Antibody variants against an S-adenosylmethionine-binding protein

The target is an S-adenosylmethionine-binding protein, with this sequence: MGKYRLIYADPPWVYRDKANDGKRGAGHKYPVMTVNDICRLPVWELADQDSCLLAMWWVPTQPAEALKVLDMWGFRLMTMKGFTWFKTNRRKGNAAIGMGHMTRANSEDCLFAVRGRLPERLDASICQHITAPRMEHSAKPSQIRDLLVQLLGDVPRLELFARQRVEGWNAWGNECDCSIELKGKGA

The binder is an antibody Fv, made of heavy-chain and light-chain variable domains, and it starts as: VH: QVQLVQSGAEVKKPGSSVKVSCKASGGTLKYRFISWVRQAPGQGLEYLGWILFVYGKTKYNEKFKGRVTITADKSTSTAYMELSSLRSEDTAVYYCARTTDTLSLTYLELAYWGQGTMVTVSS VL: DVVMTQSPLSLPVTLGQPASISCRSSQSLYSVFGYSLLYWFQQRPGQSPRRLIYKASNRDSGVPDRFSGSGSGTDFTLKISRVEAEDVGVYYCMQDRDGPATFGQGTKLEIK

Structure prediction before any mutation:
């Protein structure tokens, strides 16, 4: 089994509102994971015990849930804003403005968390704020993977909840397949 | 082969505590869970909680209202379950169980079971 | 807590005949990972429980092929195609989908 020094995750967080409390419901179109489902991923075994950076997208309406996942997986939070994505419209390049809570939503955040020693940073020039156009199906900016590799180097790396395979990354997940099957060697 | 060997039978008075051990051999517990399950005489199975060995992370059945404490000693590959404020209805056989070495999306698969430890609570 | 309901609770069976045990959960046991988090255990008299079936339909190593599990969501069945004397004991279903793991009441299988 590989021990990953870098894990990148975009969990399919369940959005909550007053009409739907964000827990399991009937008749929805997309696969929905509960916080307990996310916690069940055996990241505690996949992560290098000596040093692993987790980069995980989260949603501001569910910050406690994100922290619960970190605790279960054995990671300590460094920052809730490892990357901040300022979303733009593809055609005009202006800010992409969605619905929000009191103020209009136009950004998303990727937290950083660590297991063991903090990895050595190989590129001190990488900035937190990323301006990039939003894409179909709520895809995150593709440059994030390259920035993570610039930050940590060519280390063993895993993308959780991946929508596609990317060279250099092991992957689990896709839009319709959330299965993970990891085979260990029993003693 | 994986084996779970538990400590011997205990007789306790109400209000006291009991600590049952579960030693694993023939495998490793590092990334695995140890669960605890009990069975009152003539009754069914009741889940108590689990420990994830590598971090000592635990989760308990709320029914026991903080009376259960599960711990682990990595150096001896041994898990412990302590039940406090014992009552007569806590008389039961207490089992430990663990998952297989195969990675799984379920950490409570209870693939291997200890032999059980009888705990009798009587005044 | 998820309530697991077994039927029947007592199951006398003639040697060589089939047996069927039902387990129903109070909520769906589907995971988003494509399987149901439902397990079957056998407890022979005086012994520790032994897992027979994991993830609703997968037989453990060393479990005879006369045992099979089926079902999904909320309704599950354990079948024994031909009951043998060694099958005497209590059978439990268990869920591990939500909250604390919970067991059915048990089904006592006896030879008539």
């Amino acid at each position: 089994m590989g021990k990953y020094r870098l894990i990148y995750a975009d969990p399919p967080w369940v959005y909550r509102d007053k009409a739907n409390d964000g827990k399991r419901g009937a008749g929805h179109k997309y696969p929905v994971m509960t916080v307990n489902d996310i916690c069940r991923l055996p990241v505690w075994e996949l992560a290098d015990q000596d040093s692993c950076l987790l980069a995980m997208w989260w949603v501001p309406t569910q910050p406690a849930e994100a922290l619960k996942v970190l605790d279960m997986w054995g990671f300590r939070l460094m920052t809730m804003k490892g990357f901040t994505w300022f979303k733009t419209n593809r055609r005009k390049g202006n800010a992409a403005i969605g619905m929000g809570h009191m103020t209009r939503a136009n950004s998303e955040d990727c937290l950083f968390a660590v297991r063991g020693r903090l990895p050595e940073r190989l590129d001190a020039s990488i900035c937190q704020h990323i301006t990039a156009p939003r894409m179909e199906h709520s895809a995150k900016p593709s440059q994030i993977r390259d920035l993570l590799v610039q930050l940590l180097g060519d280390v063993p790396r895993l993308e959780l909840f991946a929508r596609q395979r990317v060279e250099g990354w092991n992957a689990w997940g896709n839009e319709c397949d959330c299965s993970i099957e990891l085979k260990g060697k029993g003693a | 082969q994986v084996q779970l060997v538990q400590s011997g039978a205990e007789v306790k008075k109400p209000g006291s505590s009991v600590k049952v051990s579960c030693k694993a051999s023939g495998g490793t517990l590092k990334y695995r869970f140890i669960s605890w399950v009990r069975q009152a005489p003539g009754q069914g199975l009741e889940y108590l909680g689990w420990i994830l060995f590598v971090y000592g992370k635990t989760k308990y059945n709320e029914k026991f209202k903080g009376r259960v404490t599960i711990t682990a000693d990595k150096s001896t590959s041994t898990a412990y379950m302590e039940l406090s404020s014992l009552r007569s209805e806590d008389t039961a056989v207490y089992y430990c169980a663990r998952t297989t070495d195969t990675l799984s999306l379920t950490y409570l698969e209870l693939a291997y079971w200890g032999q059980g430890t009888m705990v009798t609570v009587s005044s | 807590d998820v309530v697991m309901t077994q039927s029947p609770l007592s199951l006398p069976v003639t040697l060589g005949q089939p047996a069927s045990i039902s387990c129903r959960s109070s909520q769906s046991l589907y995971s988003v990972f494509g399987y149901s988090l439902l397990y079957w255990f056998q407890q022979r008299p005086g012994q520790s429980p032994r897992r027979l079936i994991y993830k609703a339909s997968n037989r453990d190593s060393g479990v005879p092929d006369r045992f099979s599990g089926s079902g999904s969501g909320t309704d599950f069945t354990l079948k024994i195609s031909r009951v043998e004397a060694e099958d005497v004991g209590v059978y439990y279903c268990m869920q591990d989908r939500d909250g604390p793991a919970t067991f059915g009441q048990g089904t006592k299988l006896e030879i008539k």

The site on the target includes the helix residues Asp37, Arg40, Trp44, Glu45, Asp71 and Met72, along with loop residues such as Pro42, Gly74 and Leu182. Numbering runs sequentially along each chain and follows no antibody scheme. All structures and binding outcomes here are computed, not measured. Each round alters the current lead, the best design so far.

Round 1. What do the heavy-chain replacements L52I, Y55N and L105I do together to the starting design?

Prediction: The modelled interaction gets much weaker, and the start remains the current lead. In the binder's CDR-H2 loop, Leu52 and Tyr55 originally rest on target Trp44, while Leu105 in CDR-H3 meets target Pro42. The variant cannot be placed reliably on the target, and this round alone cannot apportion the loss.

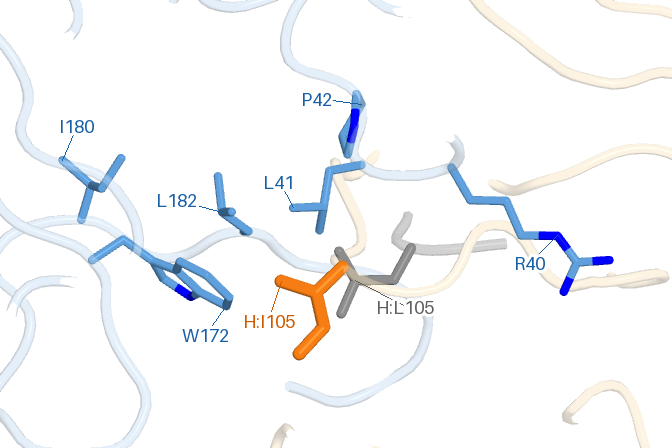
Heavy-chain L105I near target Arg40, Leu41 and Pro42, with the old side chain gray, the new one orange and target residues blue. Throughout, dashed lines are the polar contacts of just the one model drawn; the text follows the consensus of the predictions, so the two can differ.

Round 2. How does heavy-chain Y55L fare?

Prediction: It brings a predicted gain and becomes the current lead. The tyrosine lies against target Trp44, Trp73, Gly74 and Arg115, hydrogen-bonding to the last. Leucine keeps only Trp44 and Gly74, but heavy-chain Val54 now reaches Trp44, and heavy-chain Lys59 no longer sits near the like-charged target Lys68. A more compact hydrophobic side chain may let the loop settle better.

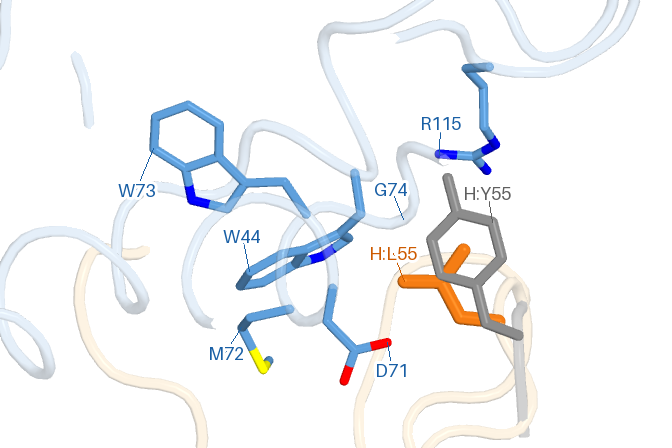
Heavy-chain Y55L beside target Trp44, Trp73, Gly74 and Arg115.

Round 3. What follows from light-chain R97H, in CDR-L3?

Prediction: The modelled interaction gets weaker, so the arginine stays. It forms a salt bridge with target Asp37, whereas histidine only grazes target Arg40. Being shorter and mostly uncharged, histidine is probably a poor partner for the aspartate.

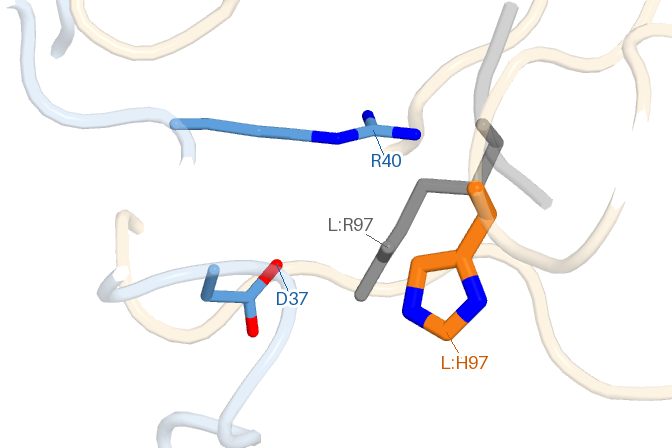
Light-chain R97H with target Asp37 and Arg40.

Round 4. What happens with heavy-chain L55G?

Prediction: A large predicted loss leaves the current lead unchanged. Leucine covers target Trp44 and Gly74, while the glycine variant has no trustworthy bound structure. Removing the side chain likely gives up nonpolar contact and may loosen CDR-H2.

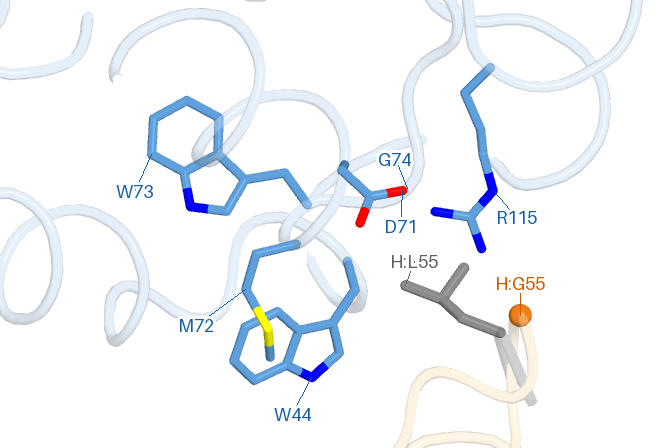
Heavy-chain L55G, overlaid on the earlier design's pose, near target Trp44 and Gly74.

Round 5. What does heavy-chain L52I do by itself?

Prediction: It is predicted to be strongly deleterious and is dropped. Leucine sits against target Trp44, but with isoleucine the binding arrangement is uncertain. The two are equal in size, so isoleucine's branching next to the backbone may be what fits badly. This replacement could be enough to explain round 1, though that does not clear the other two.

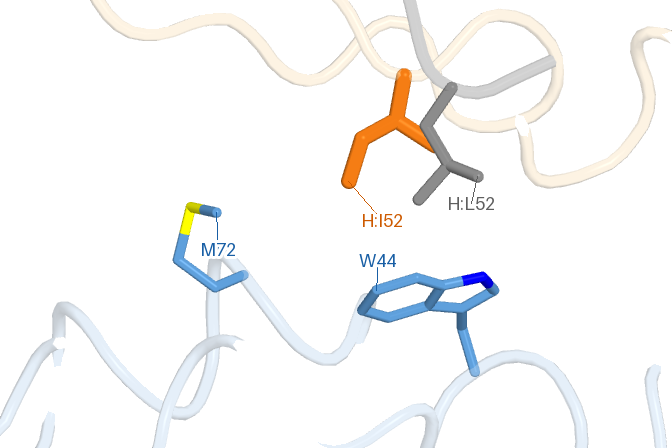
Heavy-chain L52I next to target Trp44 and Met72.

Round 6. How does CDR-H3 take heavy-chain L103D?

Prediction: The modelled interaction gets far weaker, and leucine is retained. It lies along target Pro42 and Glu45. The variant's contacts cannot be read with confidence, but aspartate would exchange a nonpolar surface for a negative charge that Glu45 plausibly repels.

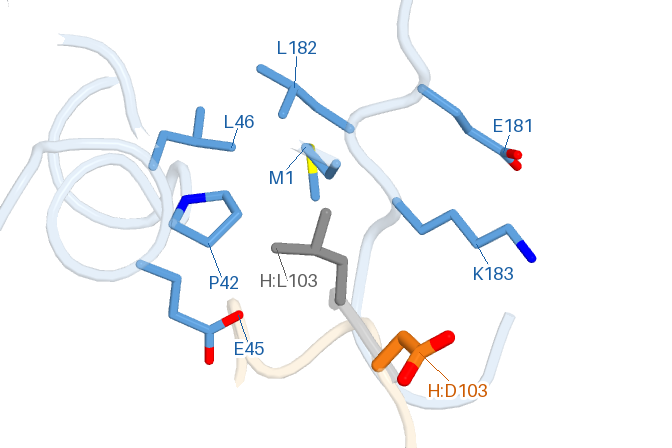
Heavy-chain L103D among target Pro42, Glu45, Leu46 and Leu182.

Round 7. What is the effect of heavy-chain F33V, in CDR-H1?

Prediction: The predicted loss is large, so the current lead stands. The phenylalanine ring touches target Trp44 and Met72, and no dependable complex emerges with valine. Although also hydrophobic, valine is probably too short to span that patch.

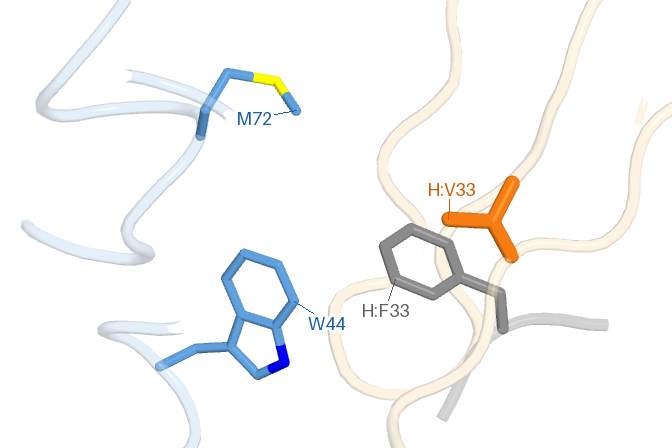
Heavy-chain F33V with target Trp44 and Met72.

Round 8. What comes of combining heavy-chain L105P and T106G with light-chain Y35F?

Prediction: The modelled interaction gets stronger, and all three enter the current lead. Heavy-chain Leu105 contacts target Leu41 and Leu182 beforehand; proline keeps Leu182 and meets Arg40 instead of Leu41. Heavy-chain Thr106 only brushes target Arg40, whereas glycine hydrogen-bonds to it through the backbone. Light-chain position 35, in CDR-L1, has no lasting target contact either way, though light-chain Val32 gains one with target Asp37. Rigid proline and flexible glycine may together shape CDR-H3 around Arg40, but no single replacement can be credited.

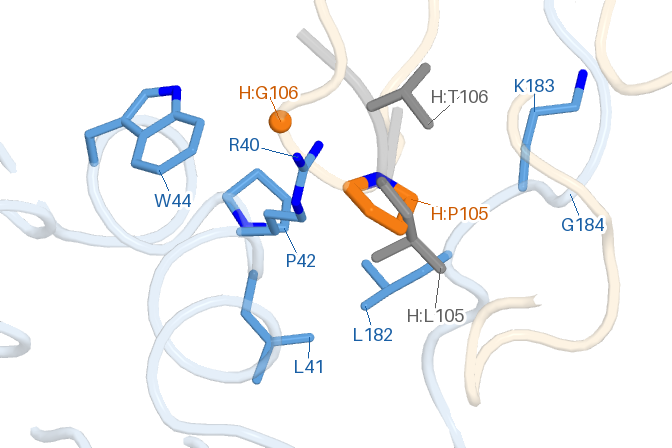
Heavy-chain L105P and T106G near target Arg40, Leu41, Pro42 and Leu182.

Round 9. How does heavy-chain R32P, in CDR-H1, compare?

Prediction: It is predicted to be highly deleterious and is not kept. Arginine forms a salt bridge with target Glu45, while proline makes no consistent contact. Heavy-chain Pro105 also comes away from target Arg40. The missing charge pair is a likely cause, and proline may distort the loop too.

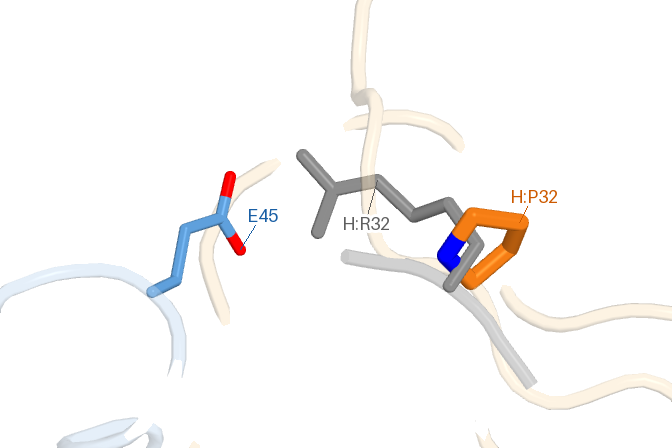
Heavy-chain R32P beside target Glu45.

Round 10. What about heavy-chain L52F and P105L together with light-chain R97L?

Prediction: The set gives a large predicted loss and is discarded. In the current lead, these positions meet target Trp44, then Arg40 and Leu182, then Asp37 and Arg40, respectively. The variant has no reliable placement. Crowding at Trp44 or loss of the Asp37 salt bridge could contribute, but the effects cannot be separated.

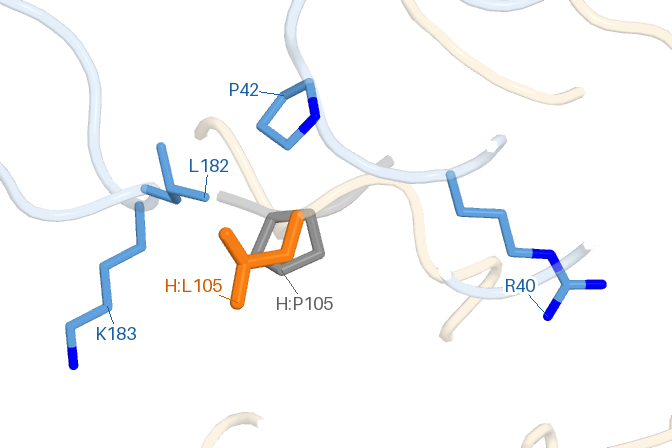
Heavy-chain P105L with target Arg40, Pro42, Leu182 and Lys183.

Round 11. What does heavy-chain Y107K, in CDR-H3, change?

Prediction: The modelled interaction becomes much weaker, so tyrosine stays. It leans on target Arg40, and aromatic rings generally pair well with arginine. Where lysine would sit is unclear, but its positive charge may be repelled there.

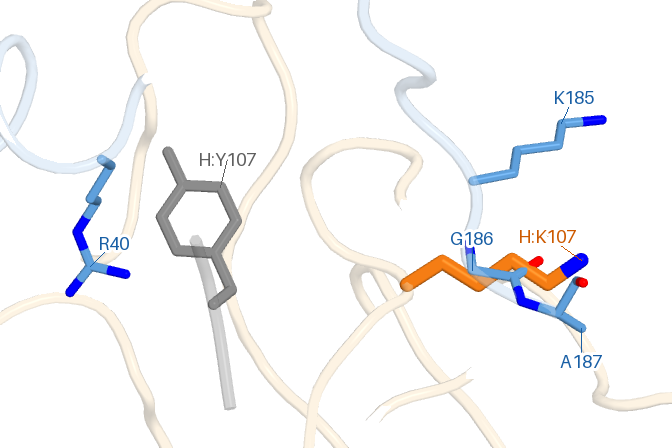
Heavy-chain Y107K, overlaid on the earlier design's pose, near target Arg40 and Lys185.

Round 12. Where does heavy-chain Y31S, in CDR-H1, rank?

Prediction: It is a predicted loss, and the current lead holds. Tyrosine spreads across target Lys3, Trp44, Glu45 and Gln49, while serine reaches only Glu45. The small side chain seems to leave useful surface uncovered.

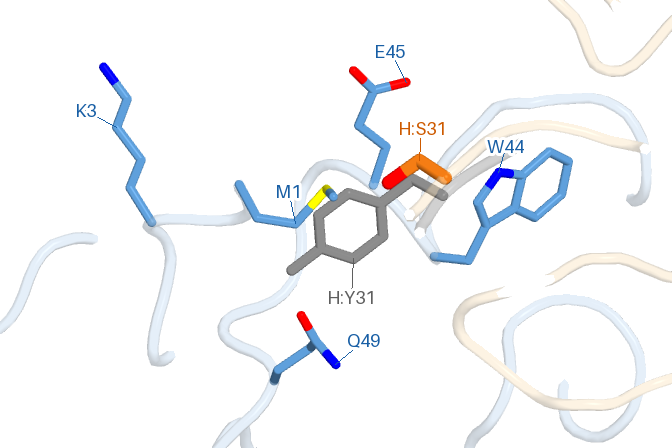
Heavy-chain Y31S among target Lys3, Trp44, Glu45 and Gln49.

Round 13. What results from light-chain L37A, in CDR-L1?

Prediction: It is predicted to be beneficial and joins the current lead. Neither leucine nor alanine steadily touches the target. Elsewhere, light-chain Phe33 gains contact with target Arg40, while that arginine loses its packing with heavy-chain Pro105 and its salt bridge with light-chain Asp96. The loops may shift indirectly, but these mixed changes do not explain the gain.

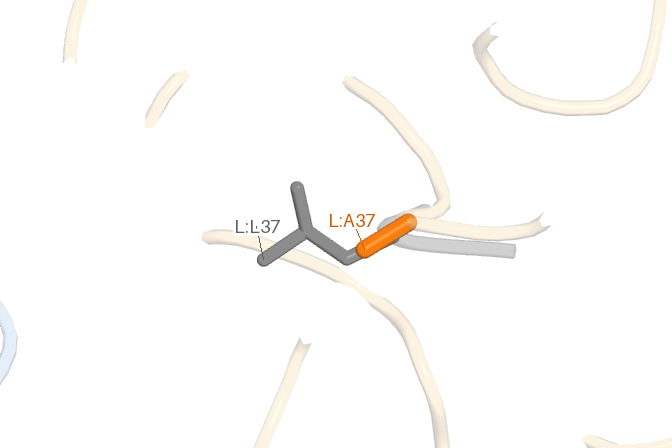
Light-chain L37A, with no target residue near enough to be drawn.

Round 14. How does heavy-chain T102G, in CDR-H3, turn out?

Prediction: It is predicted to be roughly neutral and is not carried forward. Threonine skims target Glu45, Lys183 and Ala187, and glycine has similarly faint contact with Glu45 and Gly184. This side chain appears to contribute little.

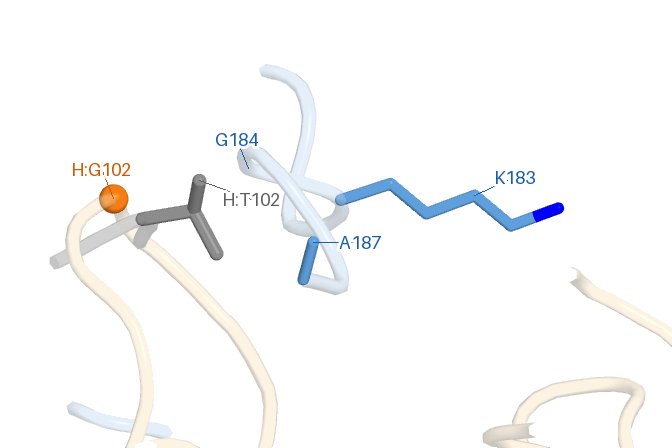
Heavy-chain T102G near target Lys183, Gly184 and Ala187.

The best design overall comes from round 13 and carries heavy-chain Y55L, L105P and T106G with light-chain Y35F and L37A. Its interface is confidently predicted, and its modelled interaction is far stronger than that of the start.

Its sequence is: VH: QVQLVQSGAEVKKPGSSVKVSCKASGGTLKYRFISWVRQAPGQGLEYLGWILFVLGKTKYNEKFKGRVTITADKSTSTAYMELSSLRSEDTAVYYCARTTDTLSPGYLELAYWGQGTMVTVSS VL: DVVMTQSPLSLPVTLGQPASISCRSSQSLYSVFGFSALYWFQQRPGQSPRRLIYKASNRDSGVPDRFSGSGSGTDFTLKISRVEAEDVGVYYCMQDRDGPATFGQGTKLEIK

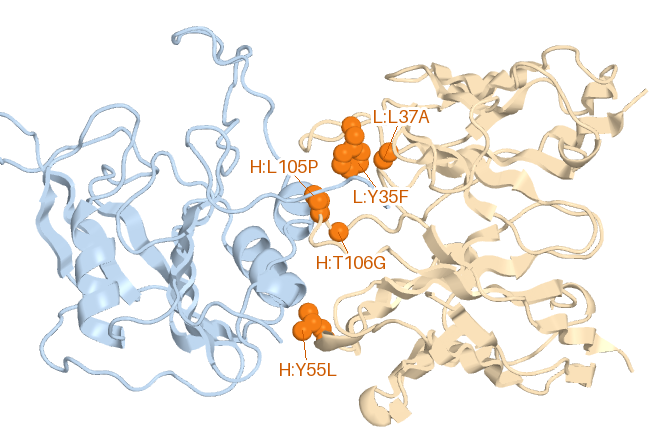
The whole final complex, with the target pale blue, the binder pale orange and side chains that differ from the start as orange spheres.

The predictions favor a binder that surrounds target Trp44 with well-fitted hydrophobic side chains: aromatic rings at heavy-chain positions 31 and 33, the latter also reaching target Met72, and leucines at heavy-chain 52 and 55. They favor arginines opposite the target's acids, with heavy-chain Arg32 facing Glu45 and light-chain Arg97 facing Asp37, and a nonpolar heavy-chain Leu103 beside target Pro42.

At target Arg40, the preferred arrangement combines the ring of heavy-chain Tyr107 with backbone hydrogen bonds from heavy-chain Gly106, a residue tested only alongside heavy-chain Pro105 and light-chain Phe35. Away from direct contact, alanine is favored over leucine at light-chain 37. The predictions argue against small side chains at heavy-chain 31, 33 and 55, isoleucine at 52, negative charge at 103, positive charge at 107, and giving up either binder arginine's salt bridge.